Design review of an antibody Fv against a TnsD C-terminal domain-containing protein

The target, a transposon Tn7 transposition protein TnsD C-terminal domain-containing protein from Gammaproteobacteria (possibly one domain of it): MHGIKLNLKPKQLNENLKQRIIRLARLGVHRLRISQVCRIGIGSIEQVIASVSGLVEWRKQCHWESKRRCYRVQVQRYRQRCPDALRRDIKADCNAAFFWLYMNDSDWLELALPPPTAARVRR

The starting Fv: VH: EVQLVESGGGLVQPGKSLKLSCEASGFTLSRHEMHWVRQAPGRGLESVAYISIPNGFAKYADAVKGRFTVSRDNAKNLLFLQMNILKSEDTAMYYCARGSDPLLYWGQGTMVTVSS VL: DIQMTQSPSSLPASLGDRVTINCQASQDIGDLLNWYQQKPGKAPKLLIYYANNLKDGVPSRFSGSGSGRDSSFTISSLESEDIGSYYCQQGYSPPYTFGPGTKLEIK

Co-folded model of the target and the binder:
């Protein structure tokens, strides 16, 4: 029940409120949180964000960076728990993170993985 | 096997434009975050431009914002830096680099001299 | 942009010395700090990534430490091939800014 008041009405969208929405959106604040802070419906927030050149694309970039951080942490924590794990173990036990990083962040993934176990021919 | 080769540097007058190229080989350029980093003679390294994987979103150092544009040609595996309204302060060796963080692979650089 | 500082700017040292270079960021960057070596006329070369991880093929006399705003780079016993310039670089937020550099010289 906290944070919900049935007798409150949404604020009307004016230029000051539009600028506040834009500022919060540029900080990467989630649309739901902006709606709560500004007391404006999510549809209106989406319209304001879409009206600013490049802001939708910038926010997509911010969400991508956040997902990358989340998946990197999953692999790092797995390796701390399982320091003897092989690449195949990480692939199996951190499946979603492994494949996302393989496709989108392969340079980092290569640094984070243990060396491959491939044998070298000697003599 | 991974190689980056910059080209397009030279002597140019202030206020003019120059377009640098970076040819990538041994990998698909559009699958990696790419950077332009410059170094004025006798000075330190300065990040200039960044281009991301999703949507090719770009970020720029304040000193070049609005004047420089990073882009790529995926079919030719080329990265570009379009430099407009060049200033003497832009005189530097320009490096192309690959890396999400850290910057793992670097080219040899191409020299840009902006002089009247 | 995150500003980076380095000290010292110039470091004369003798072979066999323990050498330490310090780096400070204008904000907390966690362990997202890298160290590069640059020889004259050459592109920079990565030595240490994420504060304390040694890049494959880099001699074990090189090490790094730190987190938050403060990081350091150490050569345990200086060799003649270690002469050059050293740069820290934050990897927290693009543009990934560099420190001003430290020129390492033989006395």
């Amino acid at each position: 029940m906290h944070g919900i008041k049935l007798n409150l009405k949404p604020k009307q969208l004016n230029e000051n409120l539009k600028q506040r929405i834009i500022r919060l959106a540029r900080l990467g604040v989630h649309r739901l949180r902006i709606s709560q802070v500004c007391r404006i419906g999510i549809g209106s927030i989406e319209q304001v964000i879409a009206s600013v050149s490049g802001l939708v694309e910038w926010r997509k970039q911010c969400h991508w960076e956040s997902k990358r951080r989340c998946y990197r942490v999953q692999v790092q924590r797995y390796r701390q728990r399982c320091p003897d794990a092989l690449r195949r173990d990480i692939k199996a036990d951190c499946n979603a993170a492994f494949f996302w990083l393989y496709m989108n962040d392969s340079d980092w993934l290569e640094l984070a993985l243990p060396p491959p176990t491939a044998a070298r021919v000697r003599r | 096997e991974v190689q980056l080769v910059e080209s397009g540097g030279g002597l140019v007058q202030p206020g003019k434009s120059l377009k640098l190229s970076c040819e990538a080989s041994g990998f698909t350029l559009s699958r990696h975050e790419m950077h332009w980093v410059r170094q004025a003679p006798g000075r330190g390294l300065e990040s200039v431009a960044y281009i991301s994987i999703p949507n090719g979103f770009a970020k720029y150092a304040d000193a070049v914002k609005g004047r420089f544009t990073v882009s790529r040609d995926n079919a030719k595996n080329l990265l570009f830096l379009q430099m407009n309204i060049l200033k003497s302060e832009d005189t530097a060796m320009y490096y192309c680099a690959r890396g999400s963080d850290p910057l793992l692979y670097w080219g040899q650089g191409t020299m840009v001299t902006v002089s009247s | 942009d995150i500003q980076m500082t380095q000290s010292p700017s110039s470091l004369p040292a003798s072979l066999g010395d323990r050498v330490t270079i310090n780096c400070q960021a204008s904000q907390d960057i966690g362990d997202l700090l890298n160290w590069y070596q640059q020889k004259p006329g050459k592109a920079p070369k990565l030595l240490i990534y994420y504060a304390n991880n040694l890049k494959d093929g880099v001699p074990s006399r090189f090490s790094g430490s730190g987190s938050g705003r403060d990081s350091s780079f150490t050569i345990s016993s200086l060799e003649s091939e270690d002469i050059g310039s050293y740069y820290c670089q934050q990897g927290y937020s693009p543009p990934y800014t560099f420190g001003p550099g430290t020129k390492l010289e033989i006395k």

The site was mostly helical. The antibody's heavy chain (HC) laid CDR-H2 against target Trp58, Gln61 and Trp64, and made polar contacts with target Arg68, Arg72, Asp105 and Asp107. CDR-H3 and the light chain (LC) shared a hydrophobic patch at target Trp108 and Leu111. Antibody residues are marked HC or LC and numbered sequentially along each chain. All structures and outcomes here were computed rather than measured, and real binding may differ.

The first mutant carried HC Y50D, replacing a CDR-H2 tyrosine that only grazed target Gln61 and Glu65. Predicted affinity was essentially unchanged, and the swap was not kept. The aspartate found no steady partner. Elsewhere, contacts rearranged: HC Lys59 formed a salt bridge with target Glu65, for example, while HC Ser100 lost its hydrogen bond to target Asp105. The tyrosine apparently contributed little.

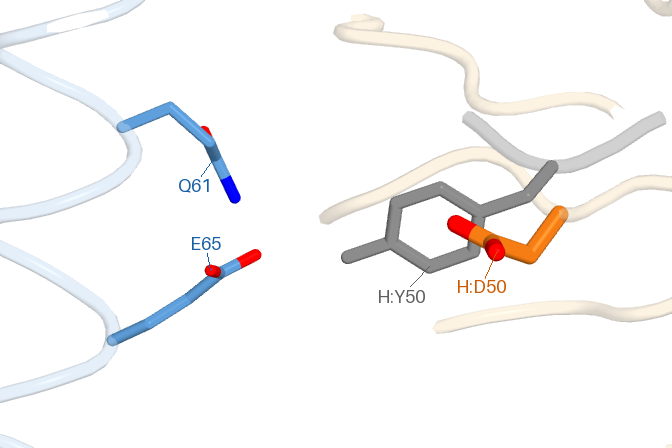
HC Y50D near target Gln61 and Glu65, with the old side chain in gray, the new one in orange and target residues in blue. Throughout, dashed lines are the polar contacts of just the one model drawn; the description keeps to bonds found in a majority of the models.

HC L104I altered a CDR-H3 leucine that rested against target Asp107 and Leu111. The predicted effect was neutral, so the leucine stayed. Isoleucine gave up the Asp107 contact but still met Leu111, suggesting that an aliphatic side chain of this size was enough.

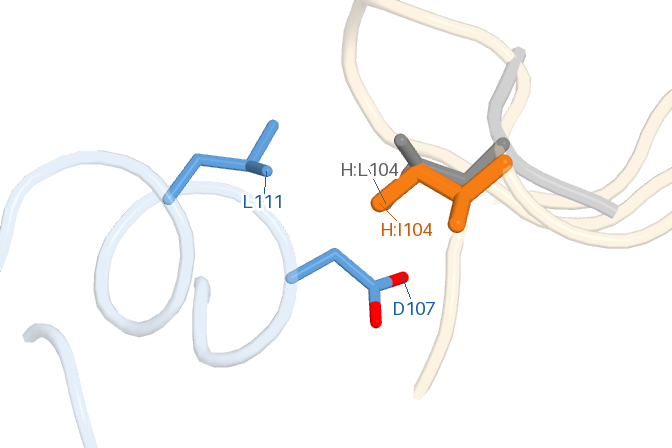
HC L104I beside target Asp107 and Leu111.

HC S52G removed a CDR-H2 side chain that hydrogen-bonded to target Gln61. The swap was predicted to weaken binding and was dropped. Glycine hardly reached Gln61. The missing hydroxyl was the likely cause, although glycine may also have loosened the loop.

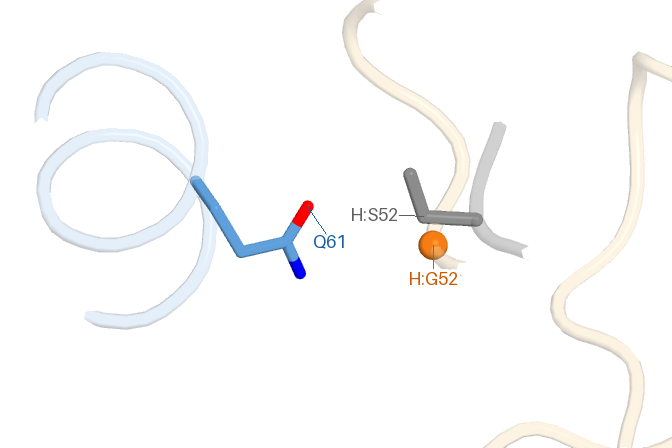
HC S52G beside target Gln61.

The next mutant combined LC Y49N and LC Y96F. LC Tyr49, a framework residue, lay against target Leu111, while LC Tyr96 in CDR-L3 just brushed target Arg68. Predicted affinity decreased, and neither swap was kept. The asparagine scarcely met Leu111, and the phenylalanine had no steady contact. A small polar residue plausibly covered the leucine less well than a ring, but the two effects could not be separated.

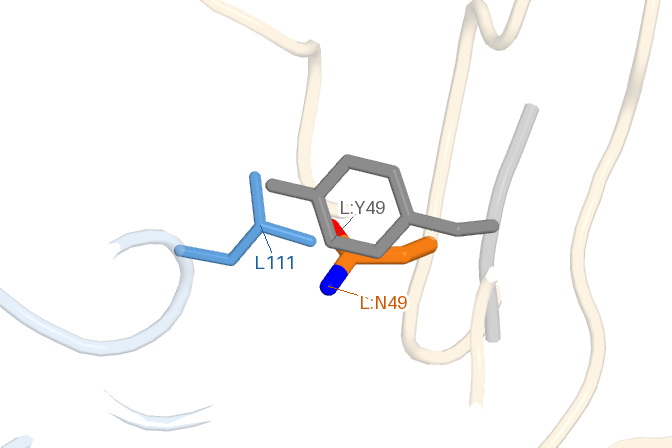
LC Y49N beside target Leu111.

HC F57W enlarged a CDR-H2 ring that sat against target Trp58 and Gln61. Predicted binding stayed about level, and the starting design remained in place. Tryptophan kept those contacts and reached target Glu57, while HC Asn55 settled against target Lys60. Phenylalanine seemed to supply enough aromatic surface already.

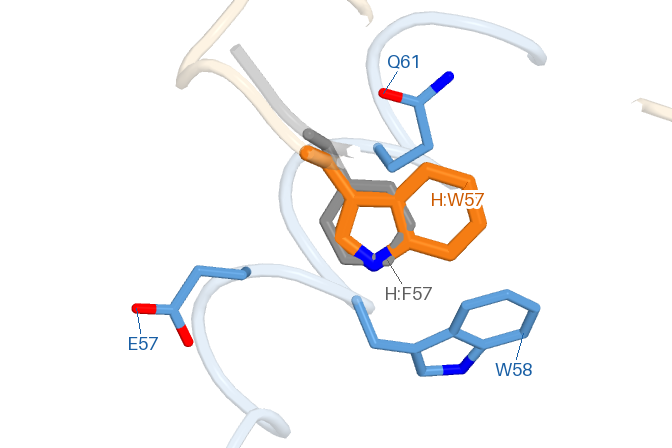
HC F57W with target Glu57, Trp58 and Gln61.

LC N53R in CDR-L2 was paired with LC P94L in CDR-L3. Neither original residue had a steady contact with the target. The pair was predicted to boost binding, and this mutant became the best design so far. The new side chains also made no lasting contact, and the hydrogen bond from HC Ser100 to target Asp105 disappeared. The contacts did not explain the gain.

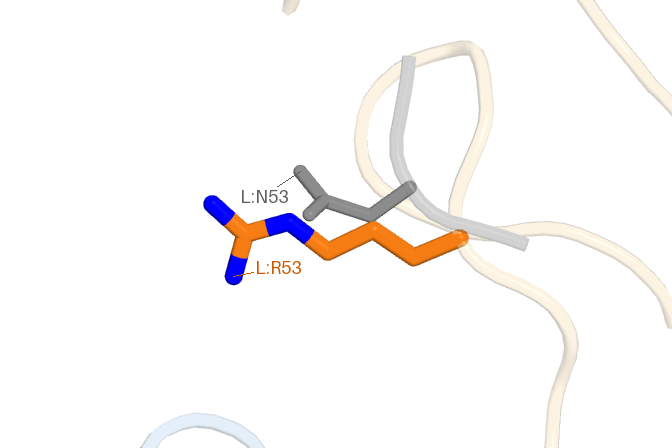
LC N53R, with no target residue close enough to be drawn.

On that background, HC Y50F and LC Y49V replaced the tyrosines that respectively skimmed target Gln61 and covered target Leu111. The predicted effect was negative, and both swaps were discarded. Phenylalanine still skimmed Gln61, but valine nearly lost Leu111, and HC His32 no longer hydrogen-bonded to target Asp107. Since HC position 50 had tolerated aspartate, the shortened LC side chain was the likelier cause, though it was not tested alone.

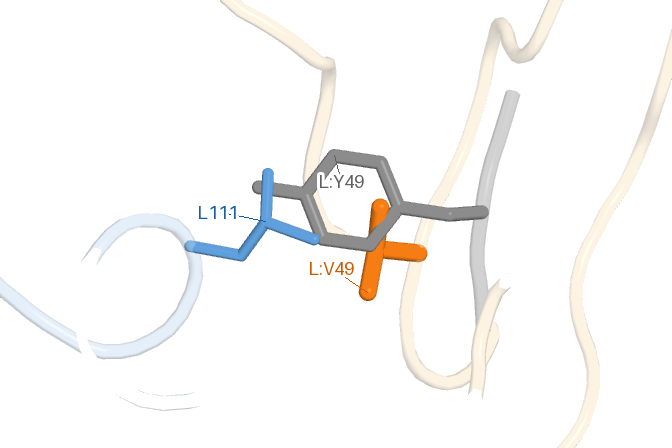
LC Y49V next to target Leu111.

Another mutant joined HC N55S to HC L104Y. HC Asn55 had rested on target Glu57 and Lys60, and HC Leu104 on target Asp107 and Leu111. Predicted affinity decreased sharply, and the mutant was set aside. The antibody could not be placed reliably on the target, so no new contacts could be read. Tyrosine may have been too bulky for a space that suited leucine and isoleucine, but the serine could also have contributed.

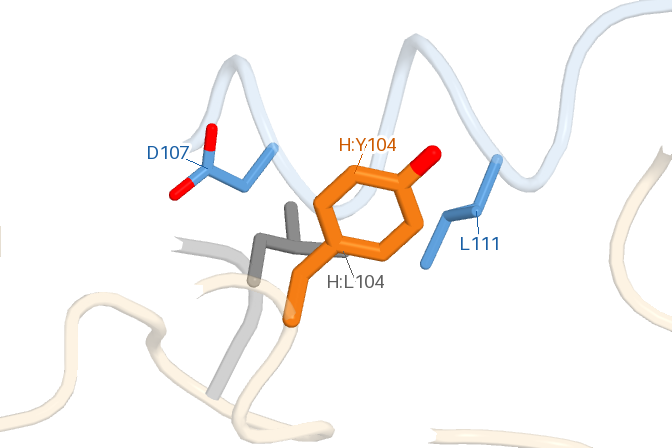
HC L104Y with target Asp107 and Leu111.

HC R31W and HC I53T changed a CDR-H1 arginine that hydrogen-bonded to the backbone of target Met103 and a CDR-H2 isoleucine that leaned on target Trp64. Together they were predicted to diminish binding and were not retained. The new tryptophan had no steady partner, and threonine made only glancing contact with Trp64. Either loss could have mattered, and a hydrogen bond gained between LC Tyr50 and target Trp108 evidently did not compensate.

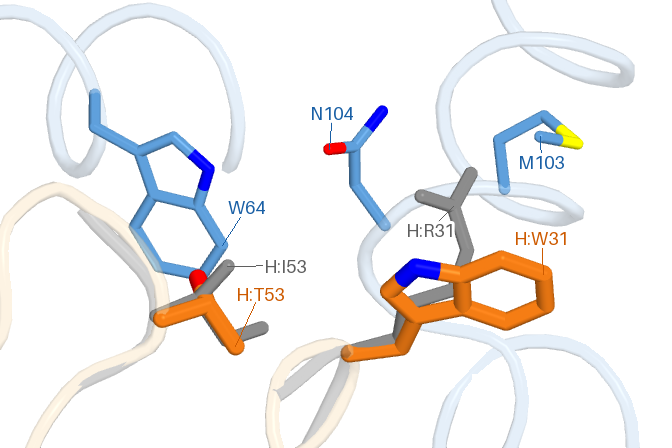
HC R31W and HC I53T with target Trp64, Met103 and Asn104.

HC H32F was tried with HC Y50H. HC His32 in CDR-H1 had hydrogen-bonded to target Asp107, while HC Tyr50 lay at the fringe of target Gln61. The mutant was predicted to strengthen binding and became the best design so far. Phenylalanine packed against Asp107, and the new histidine had no steady contact. Target Gln61 gained hydrogen bonds to the backbone of HC Ile53 and to both the backbone and side chain of HC Asn55. HC Glu33 also no longer sat close to the like-charged target Asp105. Better seating of CDR-H2 and less repulsion may explain the gain, which could not be assigned to either swap.

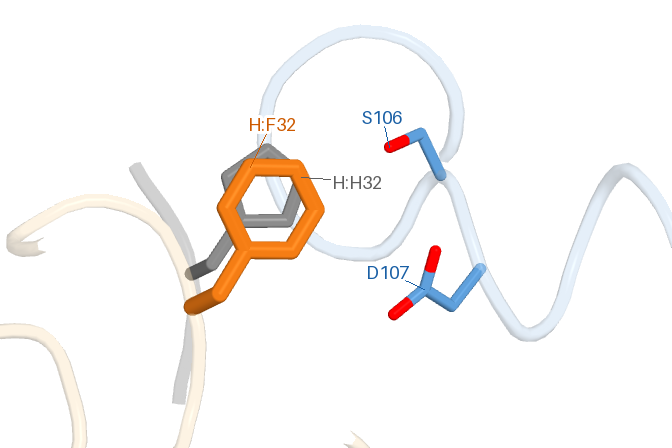
HC H32F beside target Ser106 and Asp107.

With those swaps in place, HC R98K exchanged the CDR-H3 arginine that formed a salt bridge with target Asp107. Predicted affinity decreased, so arginine was retained. Lysine still made the salt bridge, which suggested that charge alone was insufficient. Arginine's flat guanidinium group can engage a carboxylate more fully and may have fitted better.

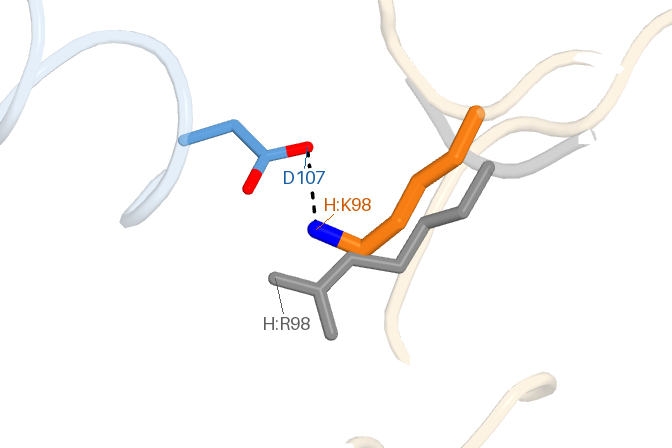
HC R98K facing target Asp107.

HC R98K was then combined with LC Y49M. In the best design so far, HC Arg98 paired with target Asp107, and LC Tyr49 both covered target Leu111 and hydrogen-bonded to its backbone. The predicted effect was strongly negative, and the pair was rejected. The salt bridge persisted and methionine still lay against Leu111, but the backbone hydrogen bond was gone. Because this mutant fared worse than HC R98K alone, losing the tyrosine probably carried its own cost.

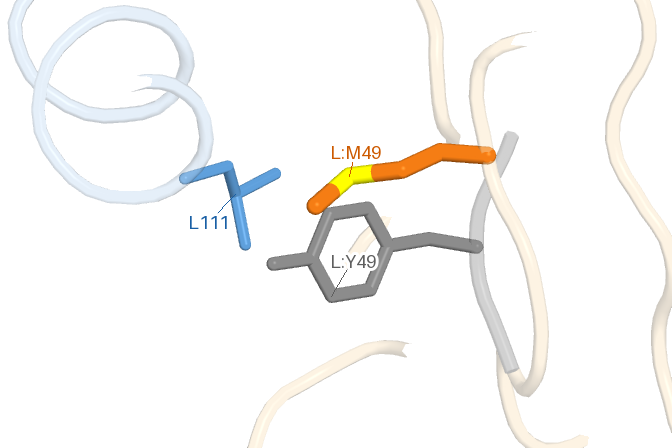
LC Y49M beside target Leu111.

HC L104A and LC Y49I both altered neighbors of target Leu111: the leucine that also touched target Asp107, and the tyrosine that bonded to the Leu111 backbone. They were predicted to weaken binding greatly and were dropped. Alanine lost steady contact, while isoleucine kept the packing without the hydrogen bond. LC Arg53 gained hydrogen bonds to the backbones of target Leu111 and Ala112, but these apparently could not make up for the poorer fit around Leu111.

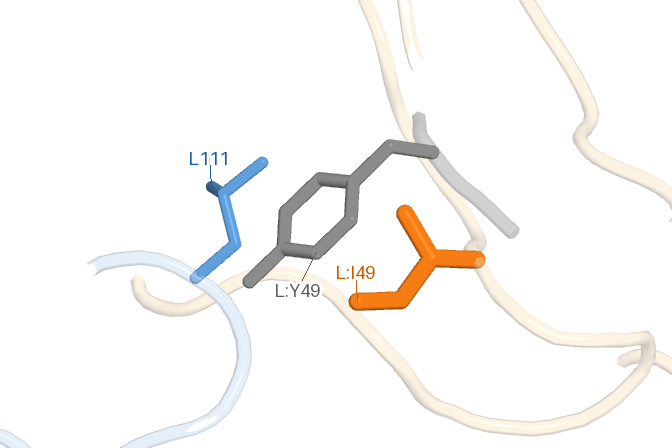
LC Y49I next to target Leu111.

HC P54A and HC S100W replaced a CDR-H2 proline lying on target Trp64 and a CDR-H3 serine hydrogen-bonded to target Arg72. Predicted affinity decreased steeply, and neither swap was carried forward. Alanine still met Trp64, and the new tryptophan pressed against target Trp64, Arg68 and Trp100. The antibody shifted, giving HC Asp101 a salt bridge to target Arg72 but breaking the hydrogen bonds from HC Ile53 and HC Asn55 to target Gln61. The large ring may have levered CDR-H2 out of place, although losing the rigid proline could also have mattered.

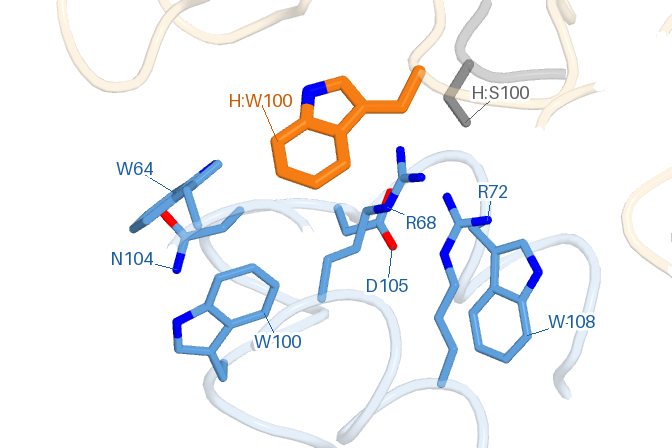
HC S100W among target Trp64, Arg68, Arg72, Trp100, Asn104, Asp105 and Trp108.

HC N55F changed the CDR-H2 asparagine that by then hydrogen-bonded to target Gln61 and to the backbone of target Glu57. This swap was predicted to boost binding and gave a new best design so far. Phenylalanine gave up the side-chain hydrogen bonds, kept the one from its own backbone to Gln61, and lay across target Lys60 and Gln61. Both residues have nonpolar stems beneath their polar tips, and covering them was probably worth more than the asparagine's bonds.

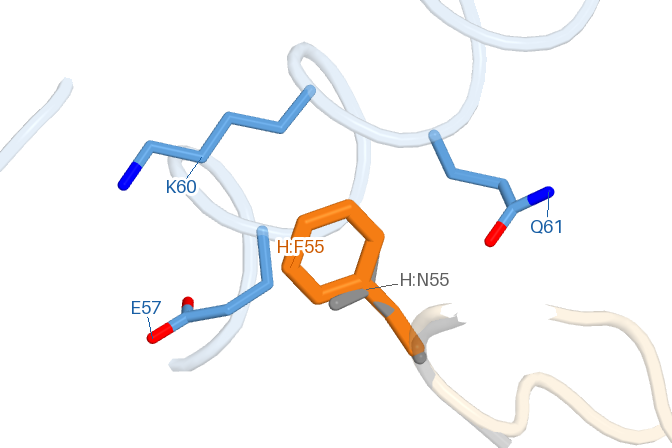
HC N55F with target Glu57, Lys60 and Gln61.

HC I53V trimmed the isoleucine that rested on target Trp64 and bonded through its backbone to target Gln61. Predicted affinity was about the same, and the isoleucine stayed. Valine preserved both interactions. The similarly sized threonine had largely lost Trp64 in an earlier double mutant, so nonpolar character may have mattered more than length.

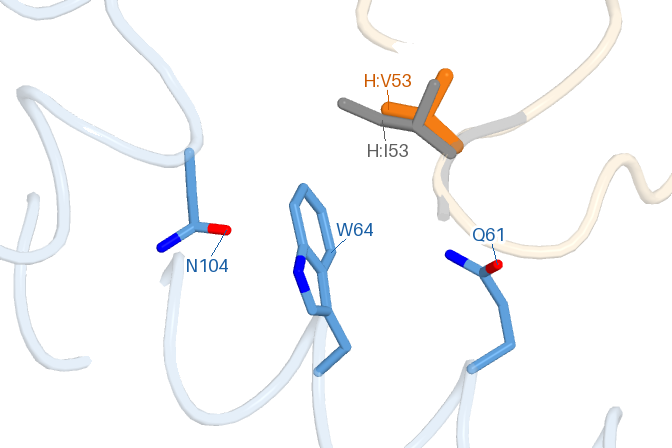
HC I53V with target Gln61, Trp64 and Asn104.

The best design overall carried HC H32F, Y50H and N55F together with LC N53R and P94L. It was predicted to bind far better than the starting Fv, and its interface was modelled with confidence.

The final sequence: VH: EVQLVESGGGLVQPGKSLKLSCEASGFTLSRFEMHWVRQAPGRGLESVAHISIPFGFAKYADAVKGRFTVSRDNAKNLLFLQMNILKSEDTAMYYCARGSDPLLYWGQGTMVTVSS VL: DIQMTQSPSSLPASLGDRVTINCQASQDIGDLLNWYQQKPGKAPKLLIYYANRLKDGVPSRFSGSGSGRDSSFTISSLESEDIGSYYCQQGYSLPYTFGPGTKLEIK

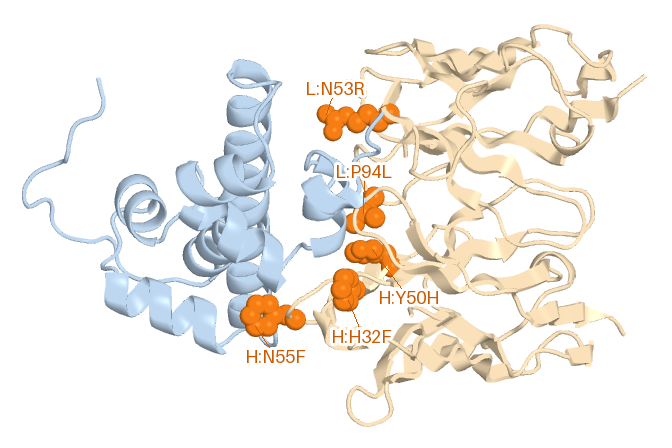
The whole final complex, with the target in pale blue, the antibody in pale orange and the side chains that differ from the start as orange spheres.

Along target Glu57 to Trp64, the predictions favored a largely hydrophobic CDR-H2 anchored by hydrogen bonds to target Gln61. That meant aromatic rings at HC positions 55 and 57, isoleucine or valine at HC position 53 beside HC Pro54, and the hydroxyl of HC Ser52. Around target Leu111, they favored leucine or isoleucine at HC position 104 and tyrosine at LC position 49, with HC Pro102 alongside and LC Tyr50 on target Trp108. For target Asp107, they preferred arginine to lysine at HC position 98. HC Glu33 paired with target Arg68 but was never varied. HC Phe32, HC His50, LC Arg53 and LC Leu94 were favored only in the pairs in which they arrived, and of these only HC Phe32 steadily touched the target.

The predictions argued against glycine at HC position 52. Less certainly, because the evidence came from double mutants, they also disfavored replacing LC Tyr49 or HC Arg31, making HC position 53 polar, moving far from leucine's size at HC position 104, and putting a bulky ring in place of the small, polar HC Ser100.